Researcher: The target is a bacterial DUF59 domain-containing protein, or possibly one domain of it: MDASREESPSPPPPDSALAAAPNPGAAPAPAGGPTAPTEQQVWEVLRTCYDPEIPVNIVDLGLVYDIDLRGSTVNLKMTLTAPGCHLGGQIAGDVQTKILSLDGIEEANVELVWDPPWHPSMISAAGKKILGLE

The starting binder is a nanobody: QVQLVESGGGLVQAGGSLRLSCAASGSISGVTLAGWYRQAPGKQRELVATIFHNGILLYADSVKGRFTISRDNAKNTVYLQMNSLKPEDTAVYYCRHLIRRGGEFYDYWGQGTQVTVSS

Co-folded model of the target and the binder:
């Protein structure tokens, strides 16, 4: 099945409109330099996060629904393969910790969402290959 | 250790039905997915049906509406109900379980059961 509609978007220039700029009234920040975080770097880190039930990273499983990078803050919406999973807090914490490891990220907010419910059709072609579902 | 034993294969006329069973011996906690695959002579093995840990089902397009995968957890058994069989369904059918244990993933396969559909 075609999972291209559920694949991660190509990263736009993530900081073009919202650099890692200071709050109003603070000293000018060195925003937009080589150390500024990019949405692509966030996606790459998310590919190191794995579902505890299925041996595929959360990006290839189609669990990442939205990434919103605003300066040094990442707001992530993601789901789980089973909404009753008591490991949800552990997974969200692991994701948060890994996002915070990126240079220039000071805050990461991981929200677990349940709409739409996850379905295996959201698995990427790479994920299907790993699972032997192609 | 998990061992998978398929049964229920055989010779059937086109339009007929068969039910395949896959009994798992040993502990099957942590099953990520279970499924059926088939391989016809001279062809690559292909997915037929999958049941995920959350109960969601996937089917190959060629079998949708004709085949049904189900699971009986009390019997540690996965089934494939095969209706409206066609000669092109002739293959060796293999049961698969992907199991998570102790942070590791283990892929178990049965020995296969022959299904032959005569025209």
């Amino acid at each position: 099945m075609d999972a291209s509609r559920e694949e991660s978007p190509s990263p736009p220039p993530p900081d073009s409109a919202l650099a890692a700029a200071p709050n109003p009234g603070a000293a000018p920040a060195p925003a937009g330099g080589p150390t500024a975080p990019t949405e692509q770097q966030v996606w790459e880190v998310l590919r190191t996060c794995y579902d505890p039930e299925i041996p595929v990273n959360i990006v290839d499983l189609g669990l990442v629904y939205d990434i919103d990078l605003r300066g040094s803050t990442v707001n992530l919406k993601m789901t789980l393969t089973a909404p009753g999973c008591h490991l949800g807090g552990q997974i969200a914490g692991d994701v948060q910790t890994k996002i915070l490891s990126l240079d220039g990220i000071e805050e990461a907010n991981v929200e677990l969402v349940w709409d739409p419910p996850w379905h295996p059709s959201m698995i990427s072609a790479a994920g299907k290959k790993i699972l032997g579902l192609e | 250790q998990v061992q998978l034993v398929e049964s229920g294969g055989g010779l059937v006329q086109a339009g007929g039905s068969l039910r395949l069973s896959c009994a798992a011996s040993g502990s099957i906690s942590g099953v990520t997915l279970a499924g059926w695959y088939r391989q016809a002579p001279g062809k690559q093995r292909e997915l037929v049906a999958t049941i995920f840990h959350n109960g969601i089902l996937l089917y190959a397009d060629s079998v949708k509406g004709r085949f049904t995968i189900s699971r009986d957890n009390a019997k540690n058994t996965v089934y494939l109900q095969m209706n409206s069989l066609k000669p092109e369904d002739t293959a060796v059918y293999y049961c698969r379980h992907l199991i998570r244990r102790g942070g590791e993933f283990y892929d178990y396969w049965g020995q296969g059961t022959q299904v032959t559909v005569s025209s």

Numbering runs sequentially along each chain, not by an antibody scheme. How does it sit?

Modeller: Every structure and outcome here comes from computational prediction, not measurement. The binder's CDR1 and CDR3 meet the target loop from Pro52 to Pro55. CDR2 reaches that loop, the target's Thr81 and Ala82, and its patch around Pro120. Framework residues and the base of CDR3 meet the target's tail, Leu131 to Leu133.

Researcher: In CDR3, the binder's Arg96 hydrogen-bonds to the backbone of target Leu131. Is the R96G variant a predicted upgrade or downgrade?

Modeller: A large downgrade, with no reliable pose. Glycine has no side chain to make that bond, so the target's tail probably loses an anchor.

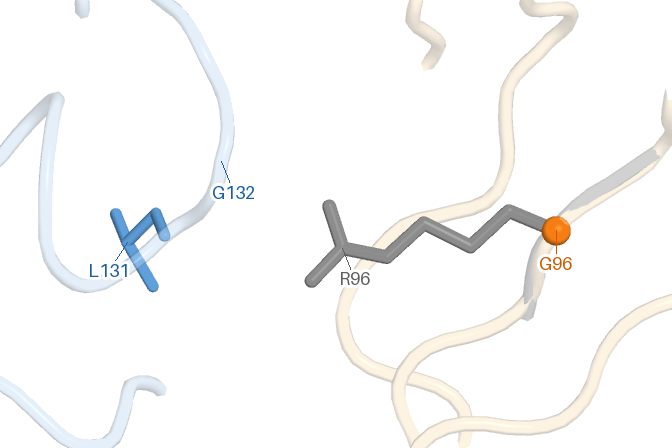
R96G overlaid on the parent's pose near target Leu131 and Gly132, with the old side chain gray, the new residue orange and the target blue. Dashes in these pictures mark polar contacts in a single prediction; a bond that most other predictions lack is treated as absent in the text.

Researcher: The binder's Phe105, also in CDR3, rests against target Glu53, Ile54 and Pro55. What's the predicted effect of F105V on binding?

Modeller: Neutral, so the parent stays. Valine reaches only target Pro55, while binder Arg100 gains a hydrogen bond to the backbone of target Asp51. The ring seems dispensable.

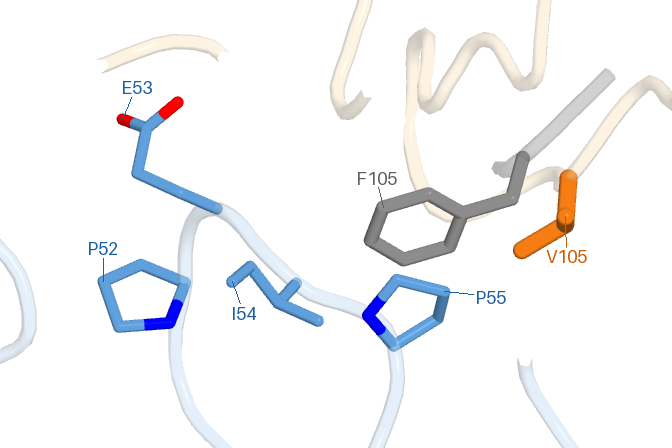
F105V beside target Pro52, Glu53, Ile54 and Pro55.

Researcher: In CDR2, Phe52 contacts target Ile54, Pro120, Ile123 and Leu133. The binder's His53 touches target Glu53 and Ile54 and hydrogen-bonds to Thr81. With F52P+H53Y, is modelled binding tightened or loosened?

Modeller: Greatly loosened, by the look of it, and the placement becomes uncertain. Proline removes a large hydrophobic ring and constrains the backbone, but this pair cannot separate the edits' effects.

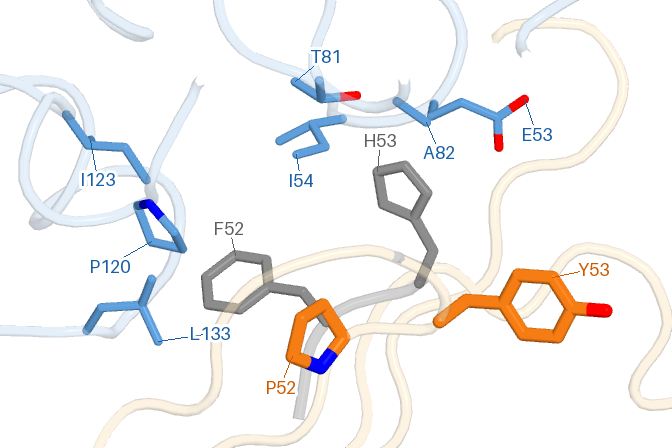
F52P+H53Y overlaid on the parent's pose among target Glu53, Ile54, Thr81, Pro120, Ile123 and Leu133.

Researcher: The binder's Leu58, in CDR2, lies against target Pro120. Does L58Y reduce predicted affinity?

Modeller: No, it raises it, and this becomes the parent. Tyrosine keeps the same partner, so the contacts alone don't explain the gain. Aromatic faces often stack well on proline, which may help.

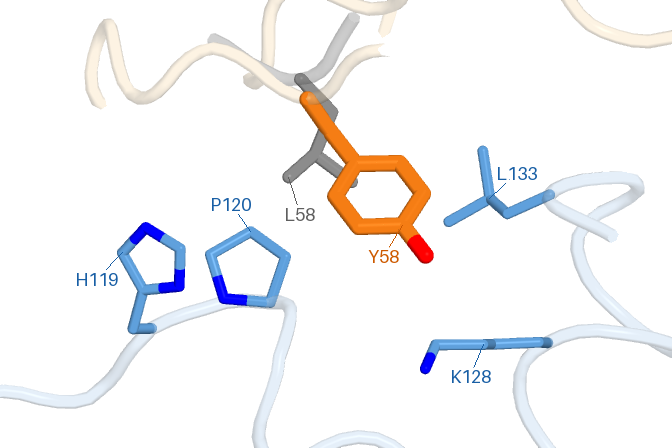
L58Y near target His119, Pro120, Lys128 and Leu133.

Researcher: In this parent, Phe105 touches target Glu53 and Pro55. Should we expect F105Y to be an upgrade or a downgrade?

Modeller: Neither; a sideways move, and it isn't kept. Tyrosine retains both contacts and adds a hydrogen bond to the backbone of target Glu53. That bond may only repay the cost of shedding water.

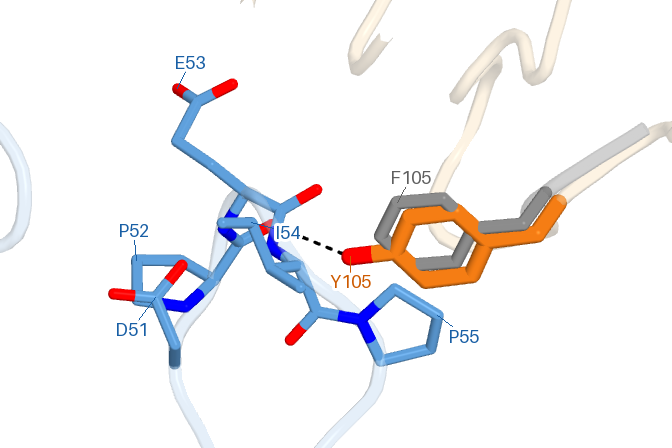
F105Y beside the target loop from Asp51 to Pro55.

Researcher: The binder's Leu33, in CDR1, has no consistent target contact, and its Leu57, in CDR2, grazes target His119. What does L33F+L57H do to computed binding?

Modeller: The effect is negative, so both are dropped. Phe33 reaches target Leu133, His57 still only grazes target His119, and binder Tyr58 gains a hydrogen bond to target Lys128. These added contacts don't explain the decline, and either edit could be responsible.

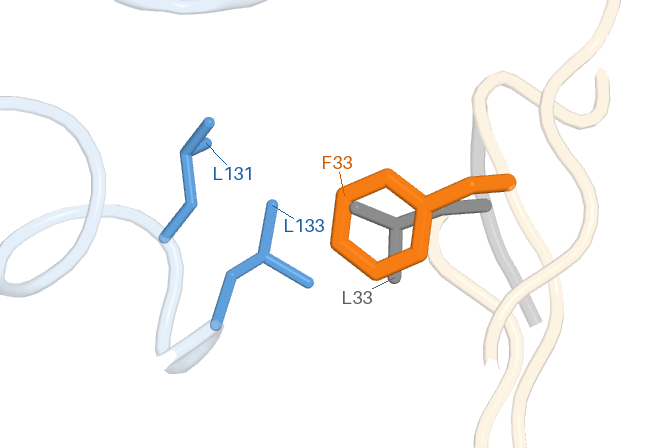
L33F near target Leu131 and Leu133.

Researcher: In CDR3, the binder's Leu98 sits against target Pro55. Is L98D predicted to tighten or loosen binding?

Modeller: It appears to loosen it sharply, leaving no dependable pose. Aspartate probably fails because it puts a charge against a nonpolar ring, beside a loop that already carries acidic residues.

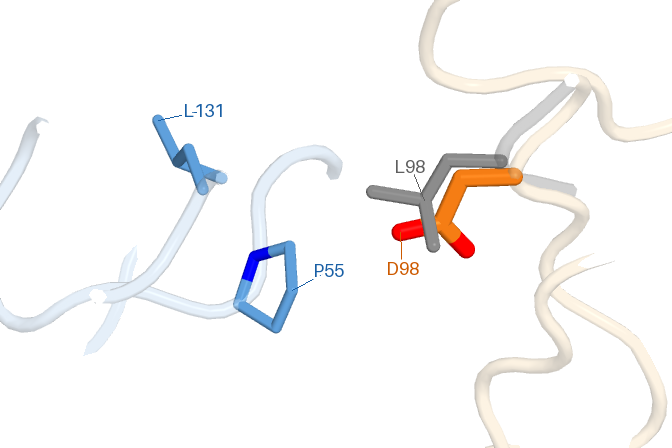
L98D near target Pro55 and Leu131.

Researcher: The binder's His53 now touches target Glu53 and Ile54, and its Ile56, also in CDR2, touches target Pro120. Does H53F+I56N reduce expected affinity?

Modeller: No, it raises it, and both edits carry forward. Phe53 keeps histidine's partners and adds packing against target Thr81 and Ala82, while Asn56 stays on target Pro120. Binder Phe52 also picks up target Ile123, and binder Tyr58 meets target Lys128. The larger nonpolar ring may fill its site better, but neither edit can take the credit alone.

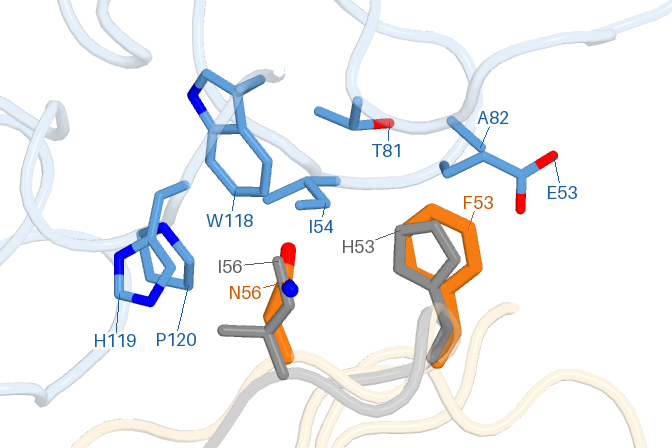
H53F+I56N among target Glu53, Ile54, Thr81, Ala82 and Pro120.

Researcher: In CDR1, the binder's Thr32 hydrogen-bonds to the backbone of target Glu53 and leans on target Ile54. Is T32S a modelled upgrade or downgrade?

Modeller: An upgrade, giving a new parent. Serine keeps the hydrogen bond but loses the packing on target Ile54. Perhaps removing the methyl group lets the target loop settle more comfortably.

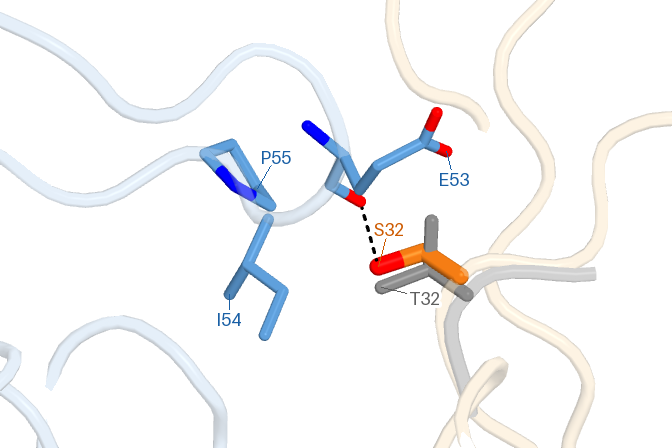
T32S beside target Glu53, Ile54 and Pro55.

Researcher: The binder's Phe52 spans target Ile54, Pro120, Ile123 and Leu133. What's the predicted effect of F52V?

Modeller: Strongly negative, with no convincing pose, so phenylalanine stays. Valine is hydrophobic too, but probably too short to bridge these separate stretches of the target.

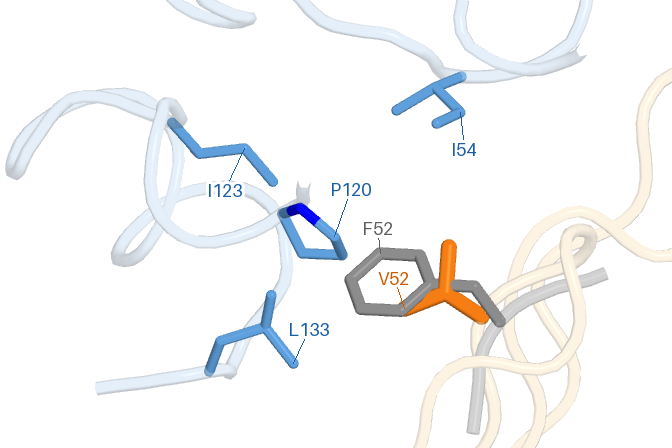
F52V facing target Ile54, Pro120, Ile123 and Leu133.

Researcher: The binder's Leu33 now just brushes target Leu131. With L33H, is computed binding tightened or loosened?

Modeller: Much loosened, it seems, although histidine makes firmer contact with target Leu131. The contacts don't account for that. Both variants with a ring here fare worse, so shape may matter, though the earlier one carries a second edit.

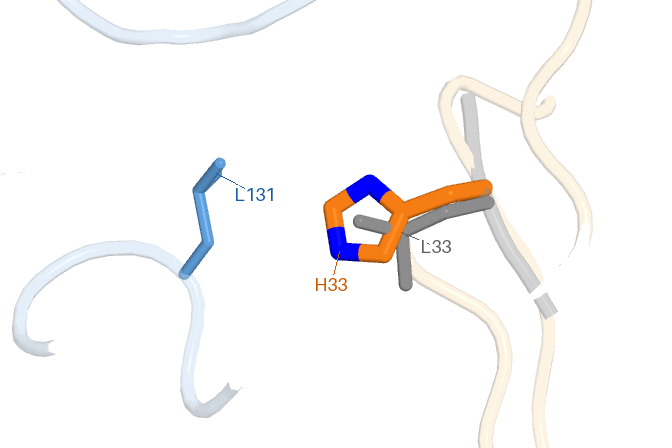
L33H beside target Leu131.

Researcher: The binder's Ser32 holds the backbone of target Glu53 by a hydrogen bond. Does S32Y reduce predicted affinity?

Modeller: Yes, severely, and no clear pose emerges. Tyrosine carries its hydroxyl much farther out, on a bulky ring. With serine beating threonine, this suggests a cramped site.

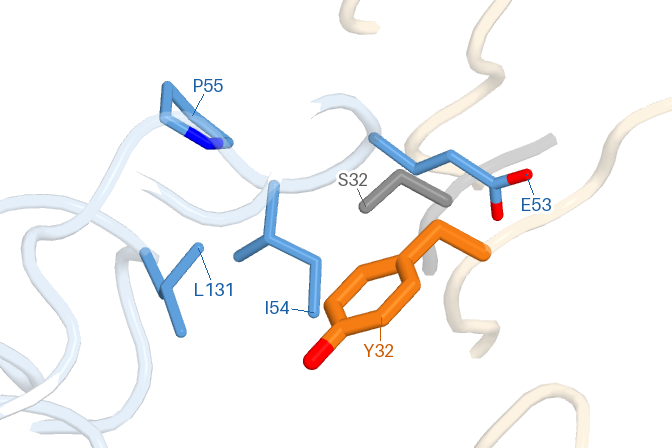
S32Y near target Glu53, Ile54, Pro55 and Leu131.

Researcher: The binder's Leu57 skims target His119 and Pro120, while its Leu98 rests on target Pro55. Is L57Y+L98D an expected upgrade or downgrade?

Modeller: A large downgrade, without a trustworthy pose. L98D alone does similar damage in an earlier parent, so it is the likely cause. Tyrosine evidently doesn't rescue it, but its own effect is unknown.

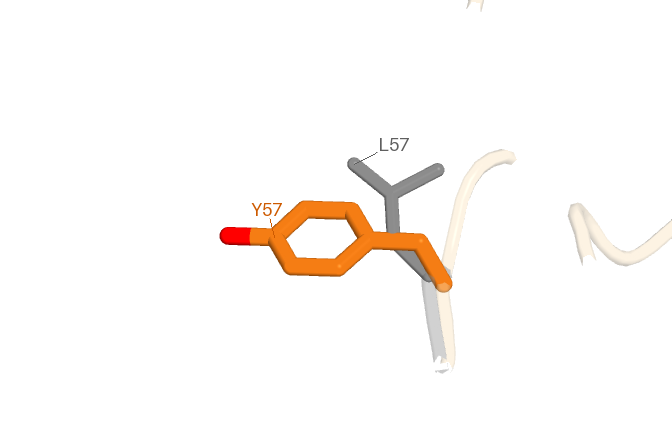
L57Y overlaid on the parent's pose, with no target residue close enough to draw.

Researcher: In CDR3, the binder's Arg100 hydrogen-bonds to the backbone of target Pro52. What's the effect of R100K on modelled binding?

Modeller: Neutral, and arginine stays. Lysine makes the same bond, so either long, positively charged donor seems to serve.

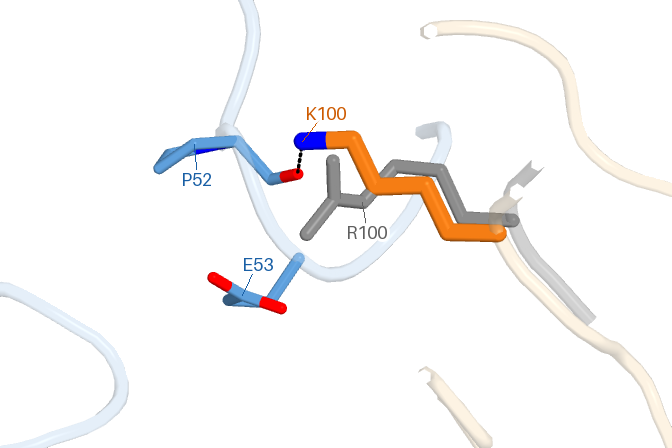
R100K beside target Pro52 and Glu53.

Researcher: The binder's Phe52 still contacts target Ile54, Pro120, Ile123 and Leu133. With F52L, is predicted binding tightened or loosened?

Modeller: Loosened a great deal, by the look of it. Leucine keeps target Pro120 and meets Trp118, but loses Ile54, Ile123 and Leu133. A new hydrogen bond from binder Tyr58 to target Lys128 doesn't compensate. As with valine, a smaller aliphatic side chain apparently cannot replace the ring.

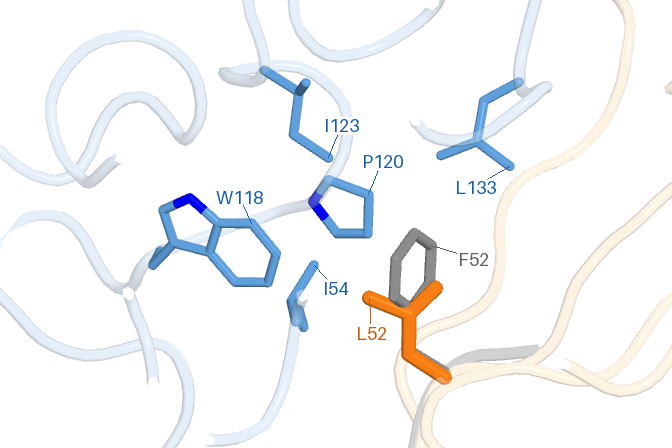
F52L among target Ile54, Trp118, Pro120, Ile123 and Leu133.

Researcher: Which design comes out best overall?

Modeller: The one carrying T32S+H53F+I56N+L58Y, predicted to bind far better than the start, with a confidently modelled interface: QVQLVESGGGLVQAGGSLRLSCAASGSISGVSLAGWYRQAPGKQRELVATIFFNGNLYYADSVKGRFTISRDNAKNTVYLQMNSLKPEDTAVYYCRHLIRRGGEFYDYWGQGTQVTVSS

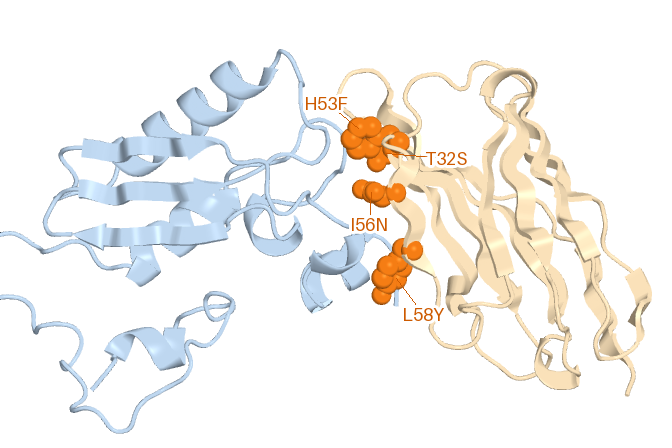
The final complex, with the target pale blue, the binder pale orange and the side chains that differ from the start as orange spheres.

Researcher: What does this target want from a binder?

Modeller: The predictions favor an aromatic CDR2. The binder's Phe52 bridges target Ile54, Pro120, Ile123 and Leu133, and its Tyr58 covers target Pro120, Lys128 and Leu133. Binder Phe53, favored together with Asn56, links the target's Glu53 loop to Thr81 and Ala82.

Around that core, they favor hydrogen bonds to the target's backbone: a small Ser32 to target Glu53, Arg96 to target Leu131, and arginine or lysine at binder position 100 to target Pro52. Binder Leu98 supplies a nonpolar partner for target Pro55, while binder position 105 accepts phenylalanine, tyrosine or valine. The binder's Tyr37, Leu47 and Thr50 meet the target's tail and its Asn54 bonds to target Thr81, but these remain untested.

In the binder, the predictions argue against shrinking Phe52, stripping Arg96, placing an acid at 98, adding bulk at 32, or putting histidine, and possibly other rings, at 33. An extra contact alone does not guarantee better predicted binding.